Designing a minibinder against a Clostridioides mangenotii MmcQ/YjbR protein

The target is an MmcQ/YjbR family DNA-binding protein from Clostridioides mangenotii. Its binding site spans strands, loops and parts of helices, with aromatic side chains lying among several lysines.

Target sequence: MIEKYNWITEKANSLKGSNITFKEEWDAHVFKIADKMYAFIGHDNEGRDILNIKGLPEANEELRTFYKSIIPGYYSNKVHWNSILLANDDAPENNVVLDLLQESYELVFSKLTKKVRAEIEVK

Starting binder, 63 residues: MDEEFEKIMSELEPVFDENSELQEFSVTIYKEFDEDGGMSPEVRKLLRELLRRVRRYVERKNQ

This is the structural model for those sequences.
Amino acid sequence: MIEKYNWITEKANSLKGSNITFKEEWDAHVFKIADKMYAFIGHDNEGRDILNIKGLPEANEELRTFYKSIIPGYYSNKVHWNSILLANDDAPENNVVLDLLQESYELVFSKLTKKVRAEIEVK
Amino acid sequence: MDEEFEKIMSELEPVFDENSELQEFSVTIYKEFDEDGGMSPEVRKLLRELLRRVRRYVERKNQ
């Protein structure tokens, strides 16, 4: 399952301090920076492939007006997270998905302490 | 979509930003909420446990 989304996981692994772990309890691959989750790939309760990403509330709402494949975050806070239905015919182009992934990473990175951010940037 | 549940969880988002264990527990609660279609008895039980854990985290942080 995750192998068909190598283009997502390769982008995530390119981000400084980012790592991916599999969480069996969720049947999901969790993307973290400094032990904080910024995304995950898994399934909704109908088995559809989802990528959950964090964003600002107004940006999240705007994205949902442009893409039917972007819905309020499944298994996540619906104000702060969106789900992208990756296998939908109307899924955003790959470059849009990767930009959103990086924006989620940057949002979570920005909330880390100054010390932690400096440690990550040295790598 | 229970407005009370979403309000509580949204207010806790800053705590989840600080505490990864609570963040992960919140995903577990959301999974149950979405699968049950709302604020089921199991979701209510999990939410009460979450709130107890948040209170302990805040108390320990303030010591």

The binder meets the site with its first two helices. Helix 1 runs past target K78, N77, H80, K54 and K111, while helix 2 crosses target D35, M37, W26 and Y75. All structures and binding outcomes described here come from computation, and none has been measured.

1. The first edit is D to V at position 34, in helix 2. The aspartate rests against target Y74 and Y75, hydrogen-bonds to the Y75 backbone and forms a salt bridge with K78. Predicted binding is stronger, and the mutant becomes the running best. The valine lies against target N45 and Y75. Elsewhere, the backbone of binder E18 gains a hydrogen bond to target K36, and binder Y30 loses one to target N77. A compact nonpolar group probably suits the surface beside Y75 better than a carboxylate, which is costly to strip of water.

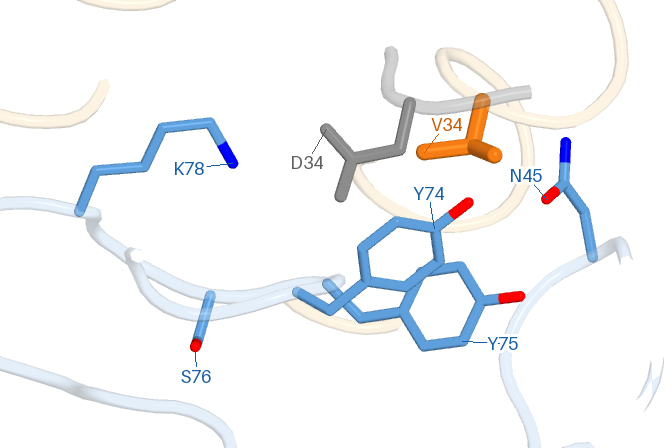
D to V at position 34, with the old side chain in gray, the new one in orange, and target residues including N45, Y75 and K78 in blue. The close-ups each come from a single predicted structure, whose polar contacts are dashed; the text goes by what most predictions agree on, which may be fewer bonds.

2. Next comes E to H at position 13, in helix 1, where the glutamate touches target N77 and H80 and hydrogen-bonds to W81. The edit is predicted to be helpful and is carried forward. Histidine keeps the N77 and H80 contacts without the W81 bond. Binder S10 and Y30 lose hydrogen bonds to target N77, and Y30 now bonds to the backbone of target S76. The flat ring may fit this loop well enough to outweigh those losses.

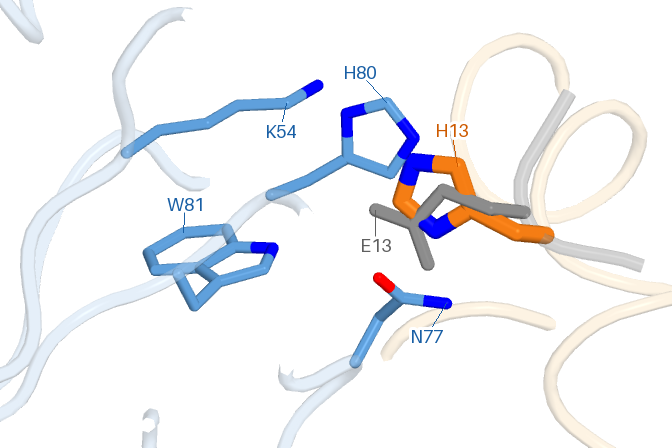
E to H at position 13, beside target K54, N77, H80 and W81.

3. Y to Q at position 30 replaces a helix 2 tyrosine that lies on target Y75 and S76 and hydrogen-bonds to the S76 backbone. The edit is predicted to be harmless but brings no gain, so the running best stays. Glutamine makes the same contacts, which suggests that the ring is dispensable in this particular design.

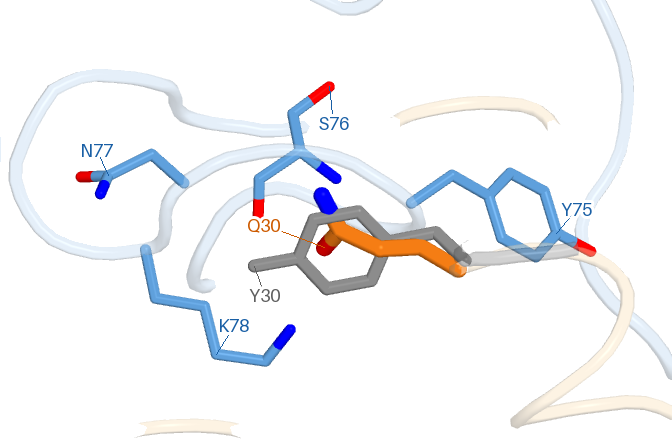
Y to Q at position 30, with target Y75, S76, N77 and K78.

4. In the middle of helix 2, V to Y at position 27 changes a residue that sits against target W26. This mutant is a far poorer predicted binder and is set aside. The tyrosine reaches target F40 and Y75 as well as W26, so the contacts alone do not explain the drop. Its bulk may crowd the site, or its hydroxyl may be buried without a partner.

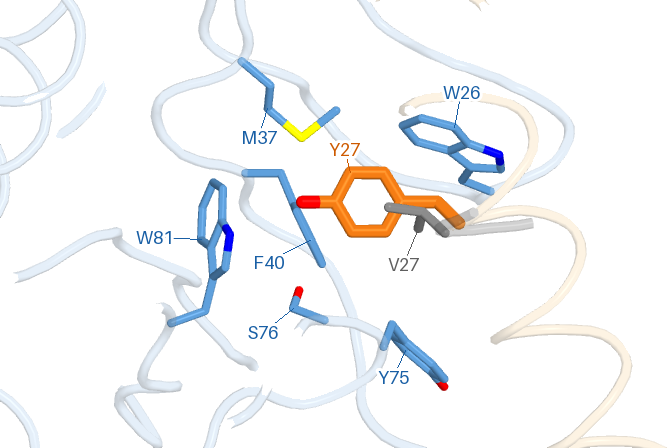
V to Y at position 27, among target W26, M37, F40 and Y75.

5. Four edits come together: D to A at position 17, S to T at 20, Y to F at 30 and K to Q at 31. Binder D17 pairs with target K54 and K111 and bonds through its backbone to K36, while binder S20 hydrogen-bonds to target D35. Binder Y30 contacts target Y75 and S76, and binder K31 lies on target W26 and Y75. The calculation strongly disfavors the set, and it is dropped. No reliable bound arrangement emerges. Losing the D17 charge and the Y30 hydroxyl could both matter, but no single edit can be blamed.

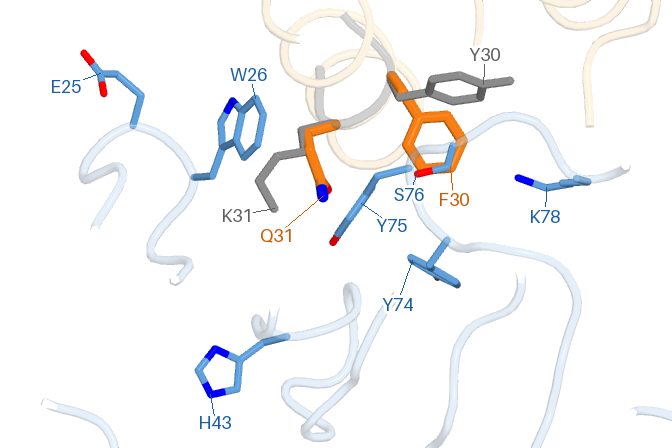
K to Q at position 31 and Y to F at 30, laid onto the earlier design's pose near target W26, Y75 and S76.

6. D to H at position 17 alters the helix 1 aspartate whose side chain bridges target K54 and K111. Predicted binding is much weaker, and the aspartate stays. Histidine hydrogen-bonds to K54 and touches K111, but the salt bridges are gone. A mostly neutral ring seems a poor substitute for a negative charge between lysines.

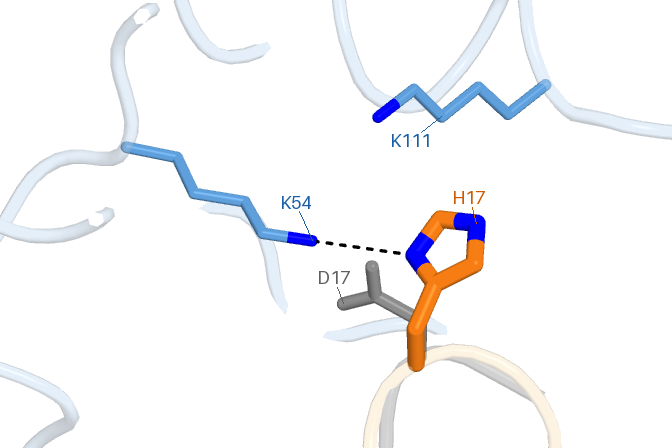
D to H at position 17, with target K54 and K111.

7. The edit here is H to S at position 13, where the ring rests on target N77 and H80. It is predicted to be harmful and is not kept. Serine only grazes those residues and is probably too short to fill the space. Although binder Y30 gains a hydrogen bond to the target N77 backbone, binder D17 loses its salt bridge with target K111, and binder E24 comes close to the like charge of target D35.

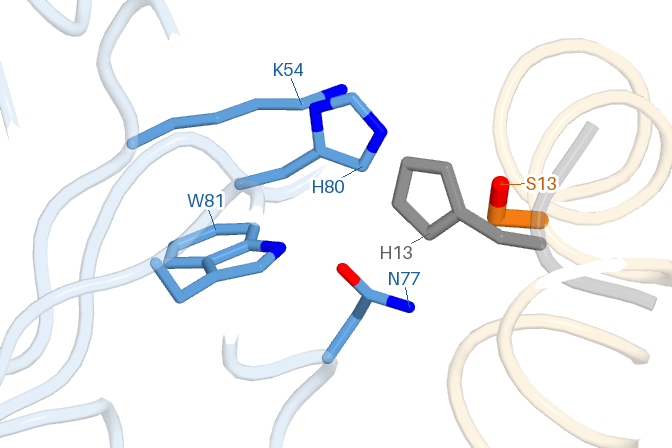
H to S at position 13, near target N77, H80 and W81.

8. This mutant combines S to L at position 10, H to Y at 13, E to Q at 18 and K to W at 31. In the running best, S10 brushes target N77, H13 rests on target N77 and H80, the E18 backbone bonds to target K36, and K31 lies across target W26 and Y75. The result is a poorer predicted binder, so the running best stands. L10 reaches target V79, and Y13 adds hydrogen bonds to target K54 and W81, but Q18 hardly meets K36 and W31 touches only Y75. Binder S20 and Q23 gain contacts, whereas binder D17, Y30 and V34 lose their links to target K111, the S76 backbone and N45, respectively. The larger side chains may together shift how the helices sit.

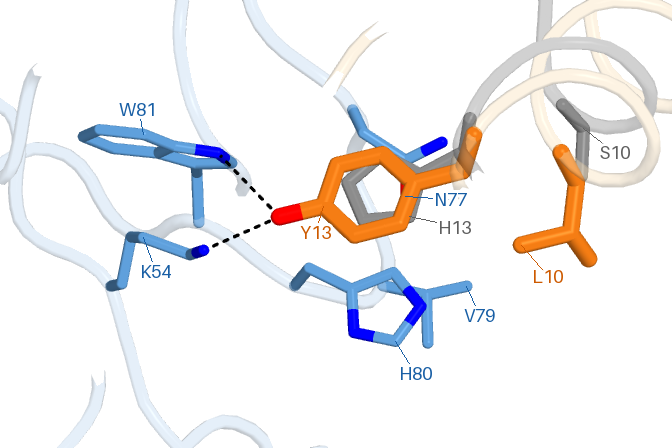
H to Y at position 13 and S to L at 10, with target K54, N77, V79, H80 and W81.

9. V to Q at position 34 replaces the valine lying against target N45 and Y75. The calculation disfavors it, and valine is retained. Glutamine touches the same residues, so the difference presumably lies in side-chain character. Like the original aspartate, it is polar, and it also has more flexibility to lose on binding.

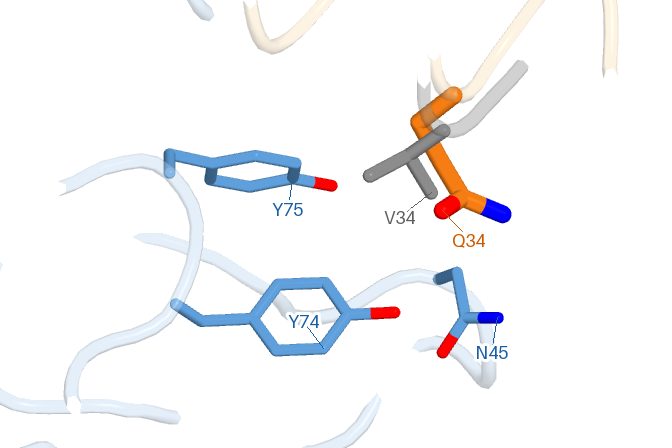
V to Q at position 34, beside target N45, Y74 and Y75.

10. One turn back along helix 2, K to T at position 31 changes the lysine spanning target W26 and Y75. Predicted binding is weaker, and the edit is discarded. Threonine scarcely reaches either ring. The lysine's long hydrocarbon stem probably supplies packing that a short, branched residue cannot.

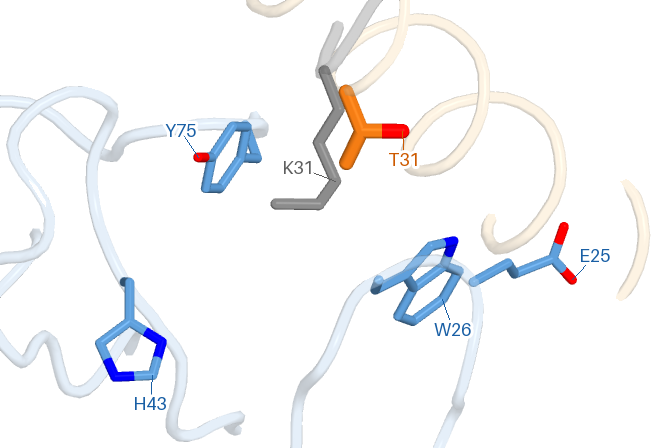
K to T at position 31, with target E25, W26, H43 and Y75.

11. The next set is S to A at position 20, Q to E at 23, K to M at 31 and L to Q at 51. Binder S20 hydrogen-bonds to target D35, Q23 touches target M37, and K31 lies on target W26 and Y75. L51, in helix 3, has no persistent target contact. This mutant is a far better predicted binder and becomes the running best. A20 sits against target K36, E23 keeps M37 and forms salt bridges with target K36 and K54, M31 covers W26 and Y75, and Q51 still makes no lasting contact. Binder E24 and V27 now also touch M37. Binder D17 gives up K54, and a backbone hydrogen bond to K36 passes from binder E18 to F16. A new acid between lysines and an uncharged chain over the aromatic rings are both plausible causes, though neither edit is tested alone.

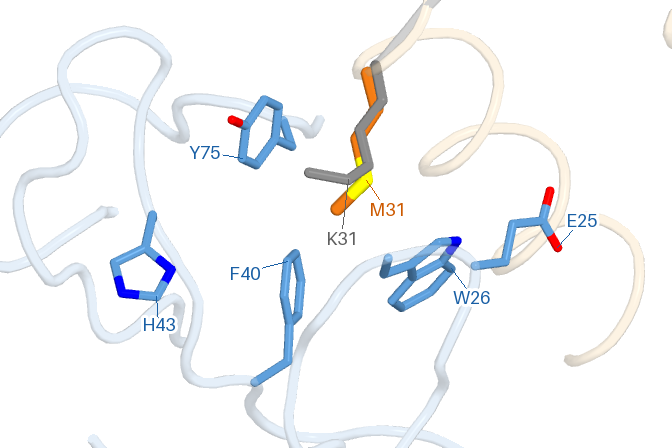
K to M at position 31, near target W26, F40 and Y75.

12. Y to I at position 30 replaces the tyrosine that touches target Y75 and S76 and bonds to the S76 backbone. The edit is predicted to be harmful, and tyrosine stays. Isoleucine keeps the packing, but its side chain cannot hydrogen-bond. Binder H13 also loses contact with target N77, and binder D17 loses its backbone bond to target K36. The missing polar tip and the altered shape may both contribute.

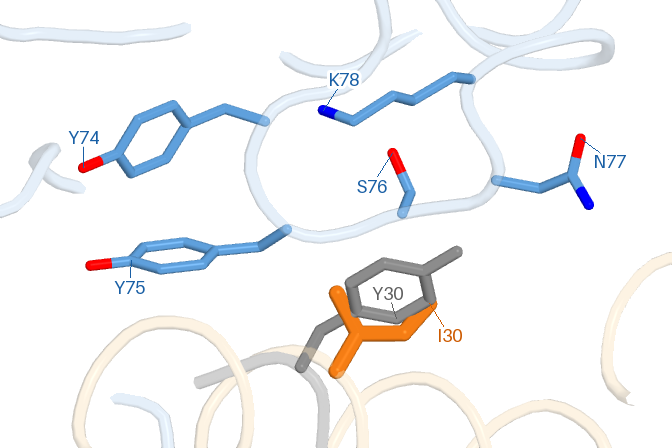
Y to I at position 30, along target Y74 through K78.

13. Here the edits are H to Q at position 13, N to Q at 19, E to I at 24 and M to V at 31. H13 rests on target N77 and H80, and N19, in a binder loop, skims target K36. E24 pairs with target K23 and K32 while touching W26 and M37, and M31 covers target W26 and Y75. Predicted binding is far weaker, and nothing is carried forward. The mutant cannot be placed on the target with confidence. Removing the acid at 24 and shortening residue 31 are reasonable suspects, but their effects cannot be separated from the rest.

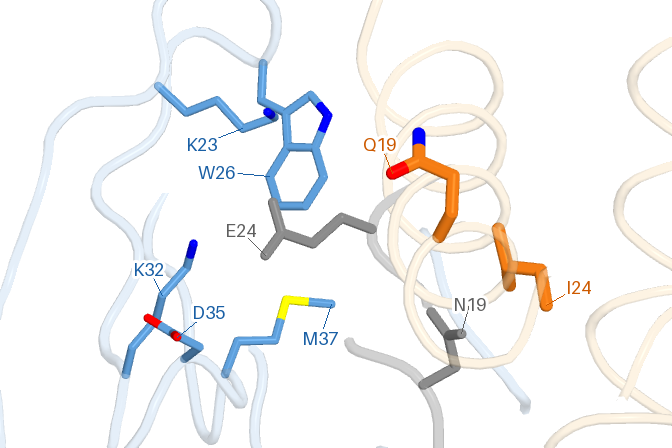
E to I at position 24 and N to Q at 19, superimposed on the earlier design's pose with target K23, W26, K32, D35 and M37.

14. Another mutant carries E to L at position 6, H to R at 13, E to P at 24 and Y to K at 30. Binder E6 forms a salt bridge with target K78, as E24 does with target K23 and K32, while H13 and Y30 lie along the target stretch from Y75 to H80. The combination is predicted to be very harmful and is dropped. There is no dependable pose from which to read new contacts. Removing acids and adding bases probably works against this lysine-rich site, and proline may distort helix 2.

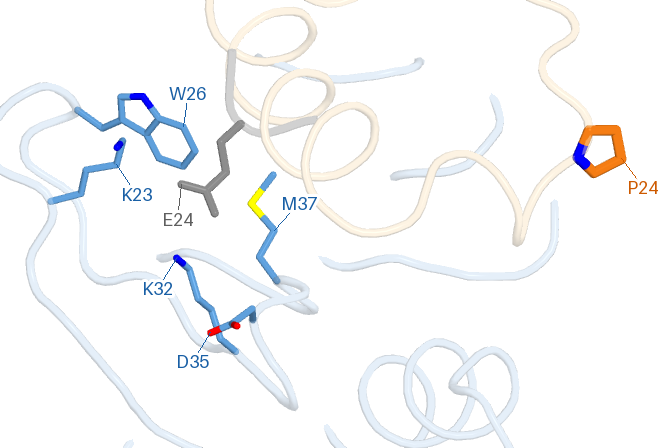
E to P at position 24, placed on the earlier design's pose near target K23, W26, K32 and M37.

15. M to L at position 31 swaps the methionine on target W26 and Y75 for another hydrophobic residue. The mutant is a poorer predicted binder, so methionine remains. Leucine touches both rings, binder H13 gains a hydrogen bond to target H80, and binder Y30 reaches target N77. However, binder E24 loses its salt bridge with target K23, and binder V27 leaves target M37. The branched chain may seat helix 2 less comfortably than flexible methionine does.

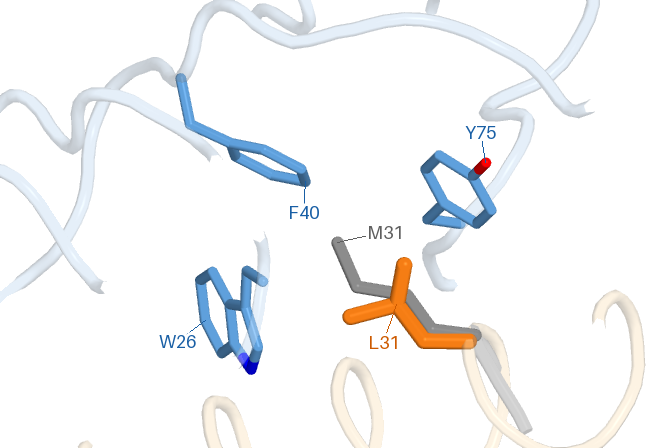
M to L at position 31, with target W26, F40 and Y75.

16. Y to Q at position 30 returns on the current running best, where the tyrosine still contacts target Y75 and S76 and bonds to the S76 backbone. This time the calculation disfavors it, and it is not kept. Glutamine reproduces the local contacts, and binder H13 gains a hydrogen bond to target H80, but binder D17 loses its backbone bond to target K36 and binder V27 loses target M37. The ring may help hold this design's overall pose, which would explain why an edit tolerated earlier now carries a cost.

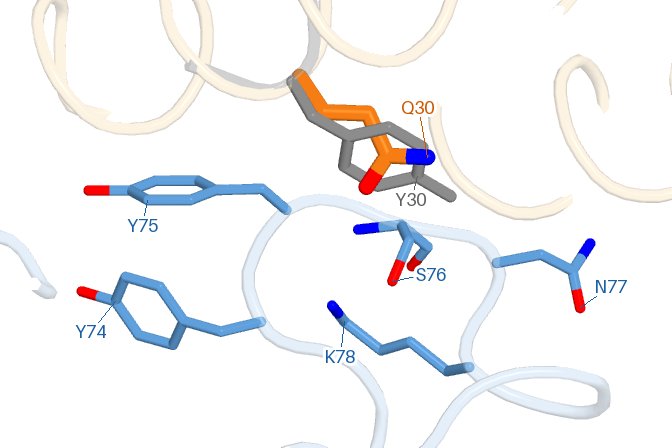
Y to Q at position 30, beside target Y74, Y75, S76, N77 and K78.

The best design overall is mutant 11, a far better predicted binder than the start, with a confidently modelled interface. It carries E to H at position 13, S to A at 20, Q to E at 23, K to M at 31, D to V at 34 and L to Q at 51.

Final sequence: MDEEFEKIMSELHPVFDENAELEEFSVTIYMEFVEDGGMSPEVRKLLRELQRRVRRYVERKNQ

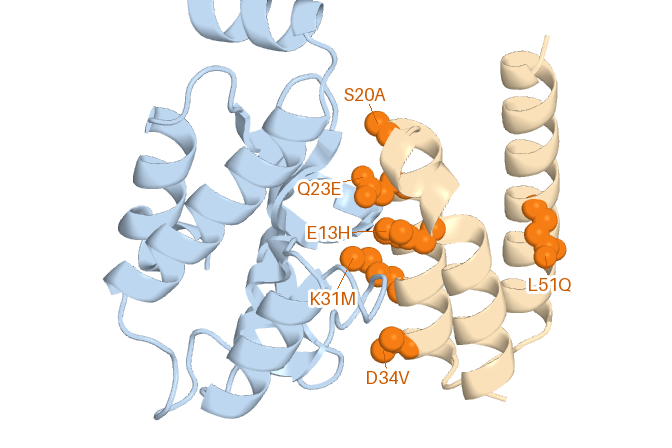
The whole final complex, with the target in pale blue, the binder in pale orange, and side chains that differ from the start as orange spheres.

The predictions favor a binder that lays a nonpolar strip over the target's aromatic residues and offers acids to its lysines. The strip consists of a small V27 against target W26, M37 and F40, a long, unbranched M31 across target W26 and Y75, and a compact V34 beside target N45, Y74 and Y75. Among the acids, binder E6 meets target K78, D17 meets K111, E23 meets K36 and K54, and E24 meets K23 and K32, though only D17 is tested alone. Along the target loop, the calculation prefers histidine at 13 and, in the final design, tyrosine at 30.

The changes to avoid are a bulky ring at 27, short or branched residues at 31, polar residues at 34, a very small residue at 13, and loss of the acids facing lysines. Extra contacts do not by themselves improve predicted binding, and an edit that is harmless in one design needs checking again once its neighbors change.